Nanobody substitutions at the interface with 5-hydroxyisourate hydrolase

The target is a bacterial 5-hydroxyisourate hydrolase, an enzyme of uric acid breakdown. Its sequence is: MPKLTTHVLNQAEGIAGSGIHIVLEQLAADGSCHEIARSVTNADGRLDAPLLDDDQPGDYRLSFMVGEYFATRPCGKGMLMRIPVECSLEAEGHYHIPLLVTPWAYSVYRGS

The site combines strand residues, including His7, Leu9, His96, Leu100 and Ser107, with loop residues such as Gln11, Ala12, Arg46, Pro98, Tyr109 and Gly111. The binder is a nanobody, numbered sequentially rather than by an antibody scheme, and it starts as: EVQLVESGGGLVQPGGSLRLSCAASGRTDRVLMMGWYRQAPGKGRELVAGIYVANGLTGYADSVKGRFTISRDNAKNTLYLQMNSLRPEDTAVYYCAFWKLVLIGGKDEPVLYWGQGTLVTVSS

Predicted structure:
Amino acid sequence: MPKLTTHVLNQAEGIAGSGIHIVLEQLAADGSCHEIARSVTNADGRLDAPLLDDDQPGDYRLSFMVGEYFATRPCGKGMLMRIPVECSLEAEGHYHIPLLVTPWAYSVYRGS
Amino acid sequence: EVQLVESGGGLVQPGGSLRLSCAASGRTDRVLMMGWYRQAPGKGRELVAGIYVANGLTGYADSVKGRFTISRDNAKNTLYLQMNSLRPEDTAVYYCAFWKLVLIGGKDEPVLYWGQGTLVTVSS
């Protein structure tokens, strides 16, 4: 079963991205989607539990609610609101997907 | 491990210019972004200028756009910040910082490394 984790870094302030809402959706072949998990990043910018641990392989969309997060920050909100990352997960493996983000730009990559 | 040493800070009058330098040594591989941060008294650190290693693109905070220019000299492993048209509100400790990938627990994690900082004072 695939395992999905993340680590969010606020590059604008040089700190962990703590308190960021994350939504995981499962994508169906017919173009429909449905939410299967929600979480909030902890003090280290990580999740206390994997978003996906006992679920099926397939296509998913991992979304980071960065607009509302930066709206509370001294650096302020930019043009980015929601950062969707669509990923195809195979039957096994750990998918670690860090997000480095400023109000205007982001980098995402597979760290595992 | 990577070591970062800033220089070029000092006292300057409003409207003046300074050029900050950051010499990088040690392990300088796997860098994602290089940046200049500043910290004014009683405030947190803020990114004022950054350069993304993969594509060379630069970004600036709105408060410094058009006045500050970030650049690098790959041959010397040196990062620069040219600061023009300085204002009293630019007074801060300026830090060089590198975002690197580091293997921790079998995962490539982004890690932020800091220099010790250099003081810039803009005053009459």
């Amino acid at each position: 079963m695939p395992k999905l984790t993340t680590h969010v870094l606020n590059q604008a302030e040089g700190i962990a991205g703590s308190g960021i809402h994350i939504v995981l959706e499962q994508l169906a072949a017919d173009g429909s989607c449905h939410e299967i998990a929600r979480s909030v990043t902890n003090a280290d910018g990580r999740l206390d539990a994997p978003l996906l641990d006992d679920d099926q392989p397939g296509d998913y969309r991992l979304s980071f609610m960065v607009g509302e997060y930066f709206a509370t920050r001294p650096c302020g909100k930019g043009m980015l609101m929601r950062i969707p990352v669509e990923c195809s997960l195979e039957a096994e493996g750990h998918y670690h997907i860090p997000l480095l983000v400023t109000p205007w730009a982001y980098s995402v990559y597979r760290g595992s | 491990e990577v070591q970062l040493v800033e220089s070029g800070g000092g006292l300057v009058q409003p409207g003046g210019s300074l050029r900050l330098s950051c010499a990088a040594s040690g392990r300088t591989d796997r860098v994602l972004m290089m940046g200049w941060y500043r910290q004014a008294p009683g405030k947190g650190r803020e990114l004022v200028a950054g350069i993304y290693v993969a594509n060379g693109l630069t970004g600036y905070a709105d408060s410094v756009k058009g006045r500050f220019t970030i650049s690098r000299d790959n041959a010397k492993n040196t990062l620069y910040l040219q600061m023009n048209s300085l204002r009293p509100e630019d007074t801060a400790v300026y830090y060089c910082a590198f975002w690197k990938l580091v293997l921790i627990g079998g995962k490539d994690e982004p890690v932020l490394y800091w220099g010790q900082g250099t003081l810039v004072t803009v005053s009459s």

At the outset, framework residues Tyr37 and Leu47 hydrogen bond to the target backbone at Gln11 and Ala12, while CDR3 supplies most other contacts. All structures and effects here come from comparing computed models, not from measurements. Each design makes one substitution in the template, meaning the best design so far.

L32V, in CDR1, is computed to be neutral, and the template stays as it is. Leucine and valine both only graze target Leu100, so shortening the side chain probably gives up little. Elsewhere, binder Leu47 and Tyr52 gain contacts with target Trp104 and Ala105, respectively, while binder Asp108 loses its backbone hydrogen bond to target Tyr109.

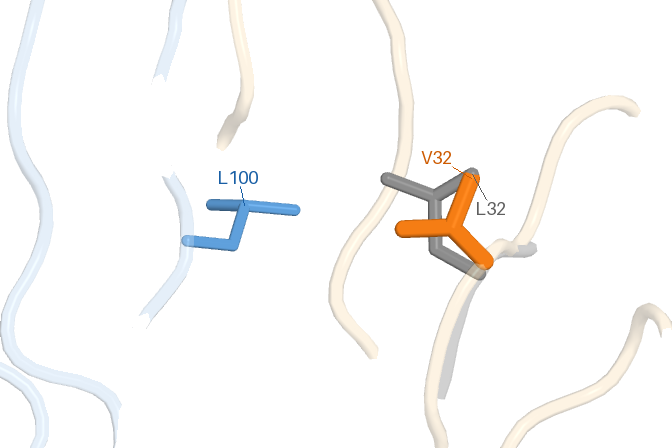
L32V beside target Leu100, with the old side chain in gray, the new one in orange and the target in blue. The close-ups each come from a single predicted structure, whose polar contacts are dashed; the text follows the consensus of the predictions, so the two can differ.

For K107T, in CDR3, the predicted effect is positive, and this design becomes the template. Both lysine and threonine rest against target His96, so the contacts do not explain the gain. One possibility is that a short, branched side chain makes the same contact with less flexibility to lose on binding.

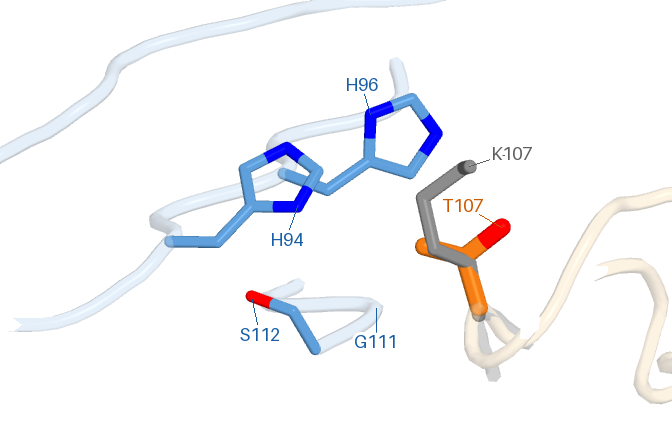
K107T with target His94, His96, Gly111 and Ser112.

D108P, at the next CDR3 position, is computed to be strongly unfavorable. Asp108 uses its backbone to hydrogen bond with target Tyr109 and Gly111. Proline still touches Gly111 but makes neither bond. It has no amide hydrogen and restricts backbone angles, which likely prevents the loop from pairing with this stretch of the target.

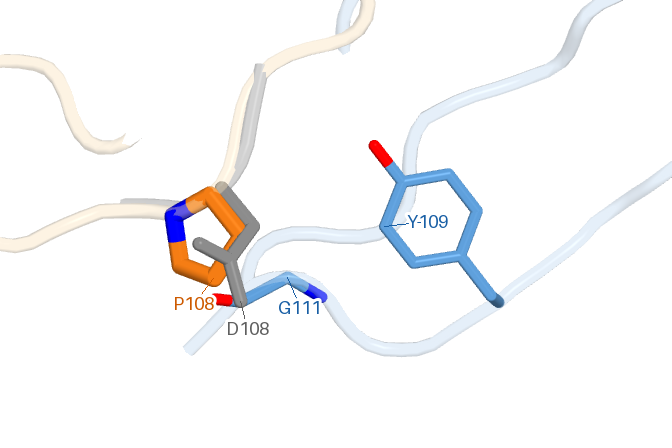
D108P with target Tyr109 and Gly111.

E109S, also in CDR3, has a large negative predicted effect. The glutamate hydrogen bonds to target His7 and His96 and forms a salt bridge with Arg46. Serine merely brushes target Arg46 and Tyr109. It appears too short to reach the histidines, and it offers the arginine no complementary charge.

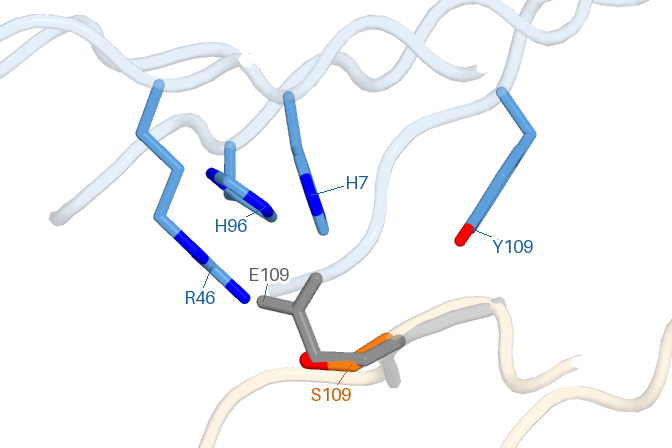
E109S with target His7, Arg46, His96 and Tyr109.

E109Y is computed to be very unfavorable as well. The tyrosine cannot be placed reliably, so there are no new contacts to interpret. Since both a small and a large neutral residue fare badly, the likely requirement is a carboxylate at the right distance from the target's histidines and arginine.

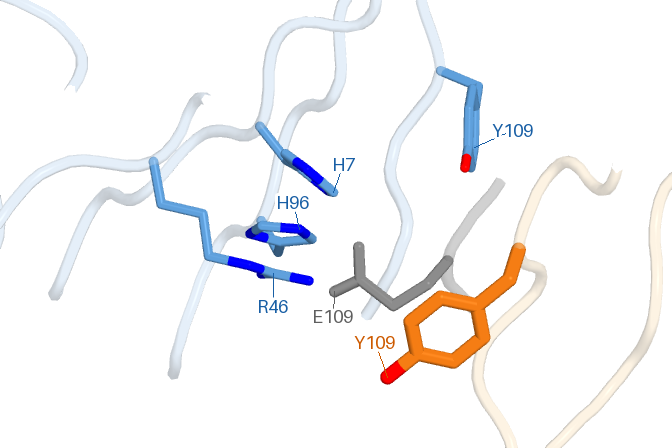
E109Y with target His7, Arg46, His96 and Tyr109.

With T107P the predicted effect is strongly negative. Threonine contacts target His96, whereas proline also reaches His94 and Ser112, but neighboring binder Asp108 stops packing against target Gly111. The rigid ring may distort the loop just where its backbone meets the target. Touching more residues evidently need not mean a better fit.

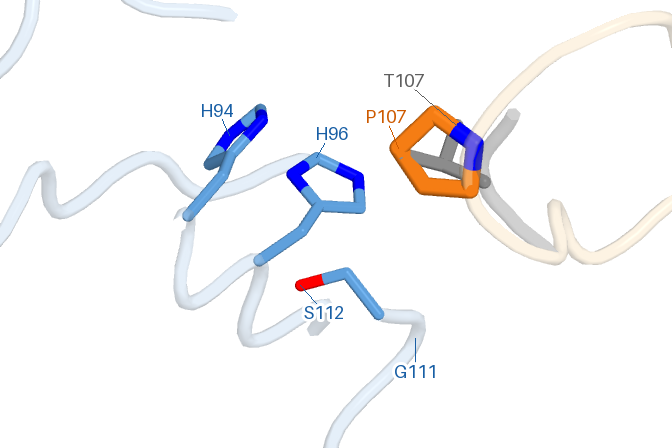
T107P with target His94, His96, Gly111 and Ser112.

L101Y, in CDR3, is computed to be unfavorable. Either side chain lies against target Tyr109, and binder Glu109 even gains packing with target His96, so the contacts leave the decline unexplained. The larger, flatter and more polar tyrosine may simply fit this spot less well than leucine.

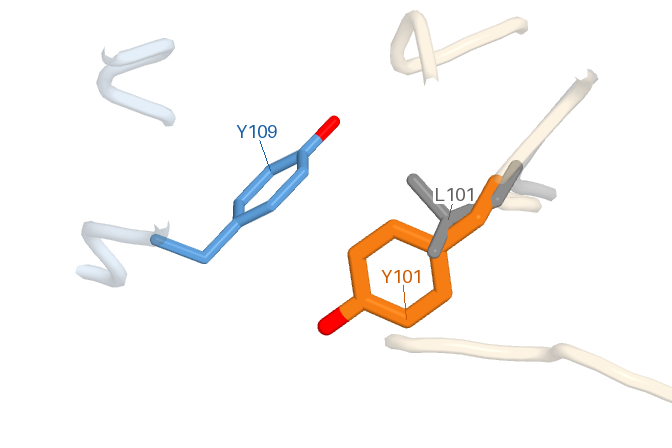
L101Y beside target Tyr109.

A large negative effect is predicted for P110Y. This CDR3 proline sits on a hydrophobic patch formed by target Leu9, Pro98 and Leu100, while the position of the tyrosine is uncertain. Plausibly, a compact ring fits where a long aromatic side chain cannot, and it may also help shape the loop.

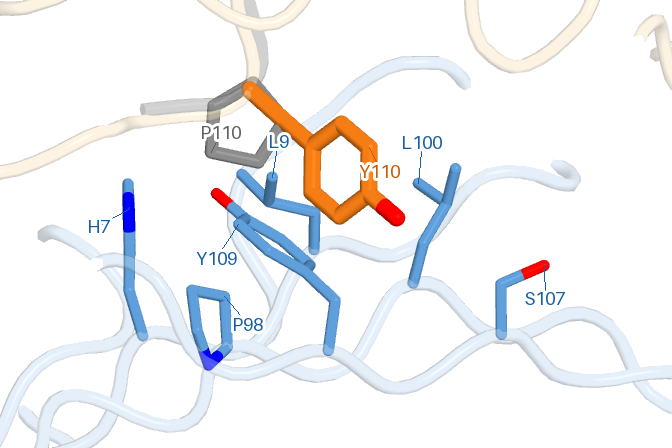
P110Y with target His7, Leu9, Pro98, Leu100, Ser107 and Tyr109.

L32E is computed to be favorable and joins K107T in the template. Where leucine hardly reaches target Leu100, glutamate packs against Leu100 and Ser107 and hydrogen bonds to Gln11 and Ser107. Binder Met33 also gains packing with target Gln11, as does binder Glu109 with target His96. Given that valine makes no real difference here, the benefit probably comes from supplying hydrogen bond acceptors to polar target groups that neither hydrocarbon side chain can satisfy.

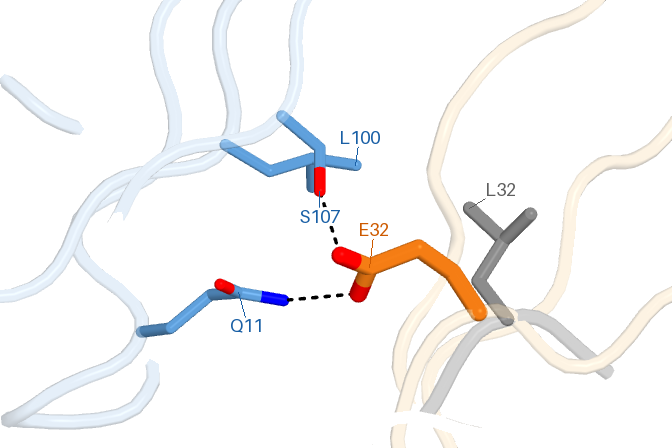
L32E with target Gln11, Leu100 and Ser107.

For M33F, next door in CDR1, the predicted effect is sharply negative. Phenylalanine keeps methionine's contact with target Gln11, but binder Glu32 loses its hydrogen bonds to target Gln11 and Ser107 and its packing on Leu100. The stiff, bulky ring seems to do its damage by unsettling its neighbor.

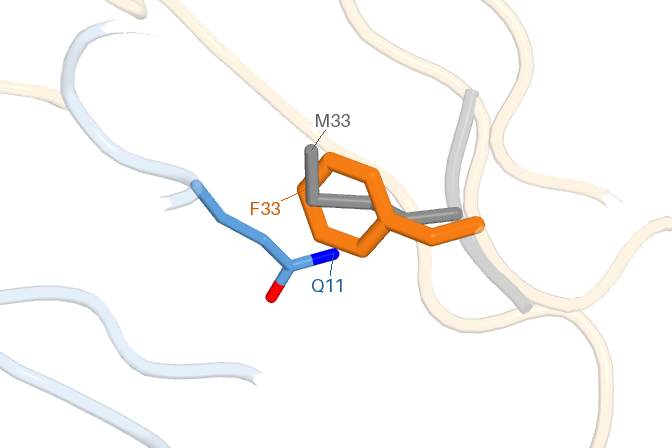
M33F beside target Gln11.

L101A is computed to be highly unfavorable. Leucine lies against target Tyr109, which alanine scarcely reaches. Binder Glu32 also loses its bond to target Gln11 and its packing with Leu100 and Ser107. Taken with the tyrosine result, this suggests that position 101 suits a medium-sized aliphatic side chain, which may also help hold CDR1 in place.

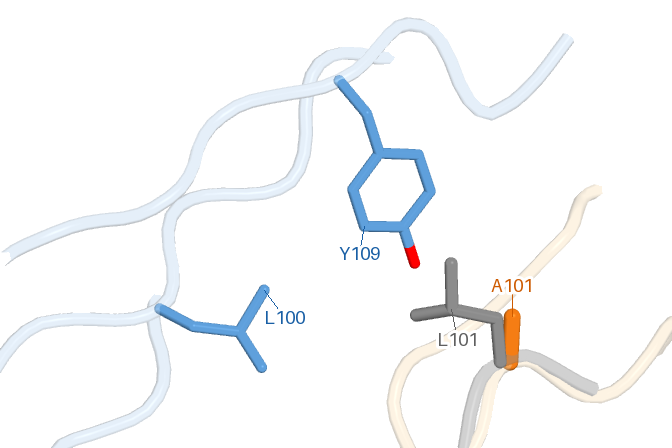
L101A with target Leu100 and Tyr109.

W99E, in CDR3, carries a strongly negative predicted effect. Glutamate retains the tryptophan's contacts with target Leu9, Gln11 and Leu100 and adds a hydrogen bond to Gln11. Binder Leu47, Tyr52 and Leu112 gain contacts too, but Glu32 loses its hydrogen bonds and its hold on target Leu100. That loss, along with placing a charge against leucines in place of a broad aromatic ring, probably outweighs the additions.

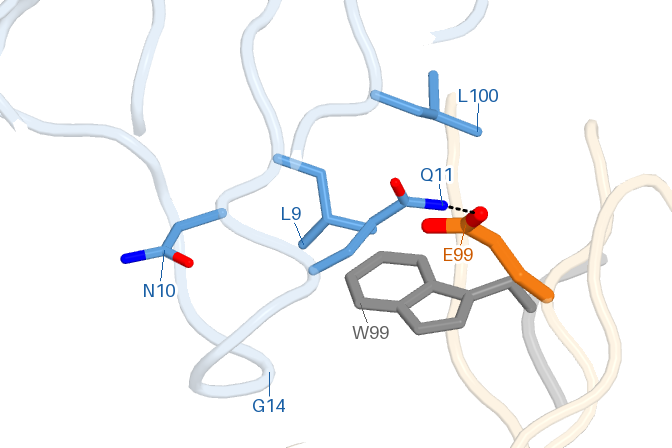
W99E with target Leu9, Asn10, Gln11, Gly14 and Leu100.

P110G is computed to be unfavorable. Glycine gains a backbone hydrogen bond to target Tyr109 but gives up proline's contacts with Leu9, Pro98 and Leu100, and binder Glu109 no longer packs against target His96. An uncovered hydrophobic patch and a looser loop are the likely costs, though the drop is milder than tyrosine's on the earlier template.

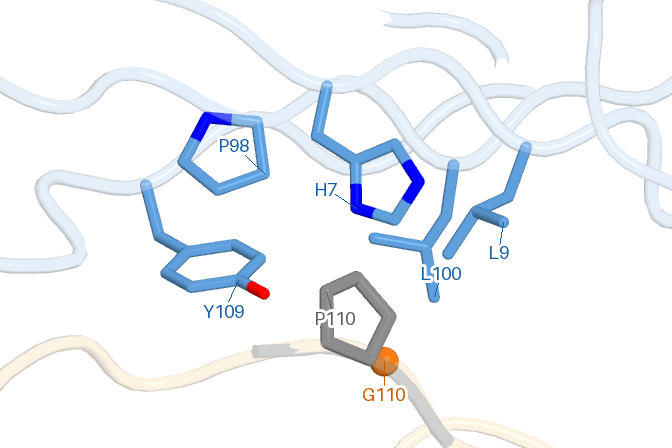
P110G with target His7, Leu9, Pro98, Leu100 and Tyr109.

The predicted effect of M33N is large and negative. Asparagine replaces methionine's packing against target Gln11 with a hydrogen bond, while binder Glu32 loses the same interactions as with phenylalanine. Two very different replacements share this consequence, which suggests that flexible, nonpolar methionine lets Glu32 sit properly.

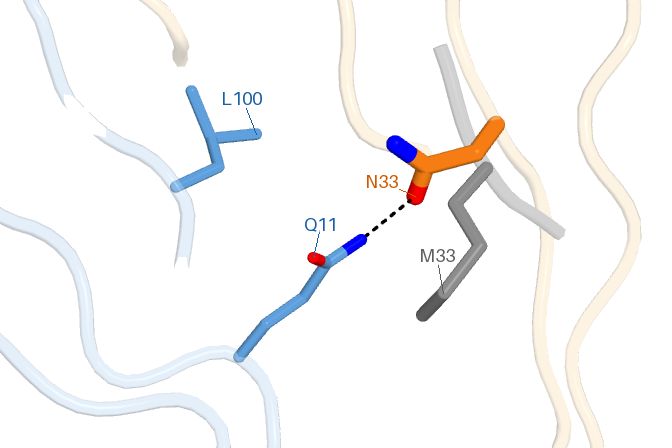
M33N with target Gln11 and Leu100.

Y52E, in CDR2, is computed to be strongly unfavorable. Tyrosine leans on target Ala105, whereas glutamate only skims target Ser107. Once again binder Glu32 loses its hydrogen bonds and its contact with target Leu100. Losing the ring may be enough to explain this, and repulsion between the two glutamates could contribute.

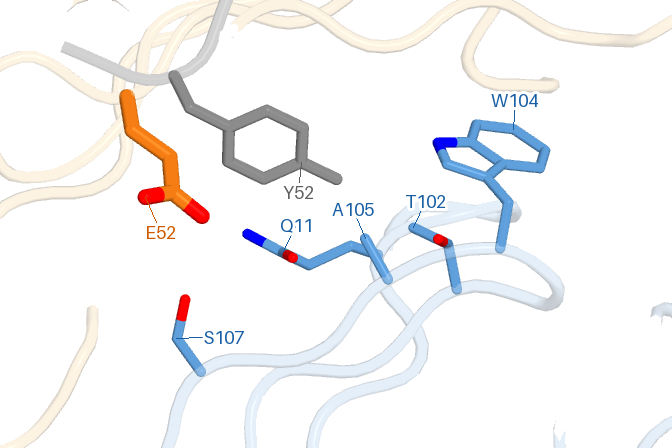
Y52E with target Gln11, Thr102, Trp104, Ala105 and Ser107.

For D108S the predicted effect is negligible, so the template keeps aspartate. Serine preserves the backbone hydrogen bonds to target Tyr109 and Gly111, along with the packing against Gly111. Set beside the proline result, this implies that the main chain matters more here than the charge.

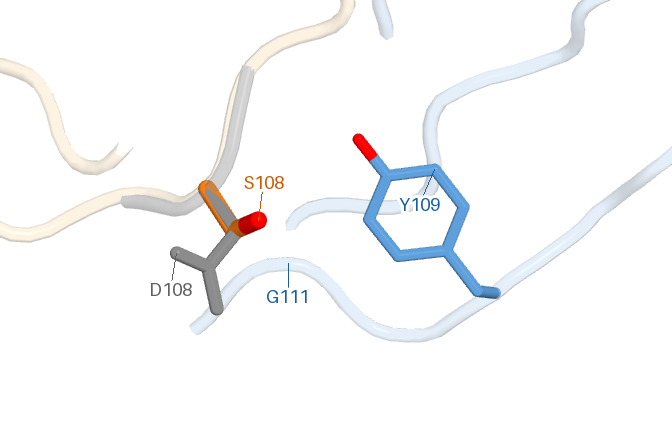
D108S with target Tyr109 and Gly111.

The best design overall carries L32E and K107T. It is computed to be far more favorable than the starting nanobody, and its interface is modelled with confidence. Its sequence is: EVQLVESGGGLVQPGGSLRLSCAASGRTDRVEMMGWYRQAPGKGRELVAGIYVANGLTGYADSVKGRFTISRDNAKNTLYLQMNSLRPEDTAVYYCAFWKLVLIGGTDEPVLYWGQGTLVTVSS

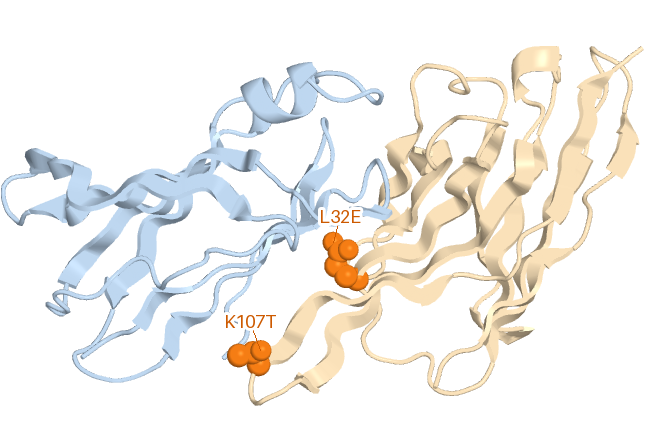
The final complex, with the target in pale blue, the binder in pale orange and the side chains from L32E and K107T as orange spheres.

Against this target, the predictions favor a CDR3 that matches both the polar and the hydrophobic parts of the site. That means glutamate at binder position 109 for target His7, Arg46 and His96, tryptophan at 99 and proline at 110 over target Leu9 and Leu100, and leucine at 101 against target Tyr109. Threonine is the preferred residue of those tried at binder position 107, and 108 needs a backbone free to hydrogen bond, which aspartate and serine both allow.

Outside CDR3, the predictions favor binder Glu32 bridging target Gln11 and Ser107, with Met33 and Tyr52 retained in apparent support. The framework contacts of Tyr37 and Leu47 persist but are untested by substitution. The changes to avoid are proline at binder positions 107 or 108, a neutral residue at 109, much larger or smaller side chains at 101 and 110, acids in place of the aromatics at 99 and 52, and anything that gains a local contact at the expense of Glu32.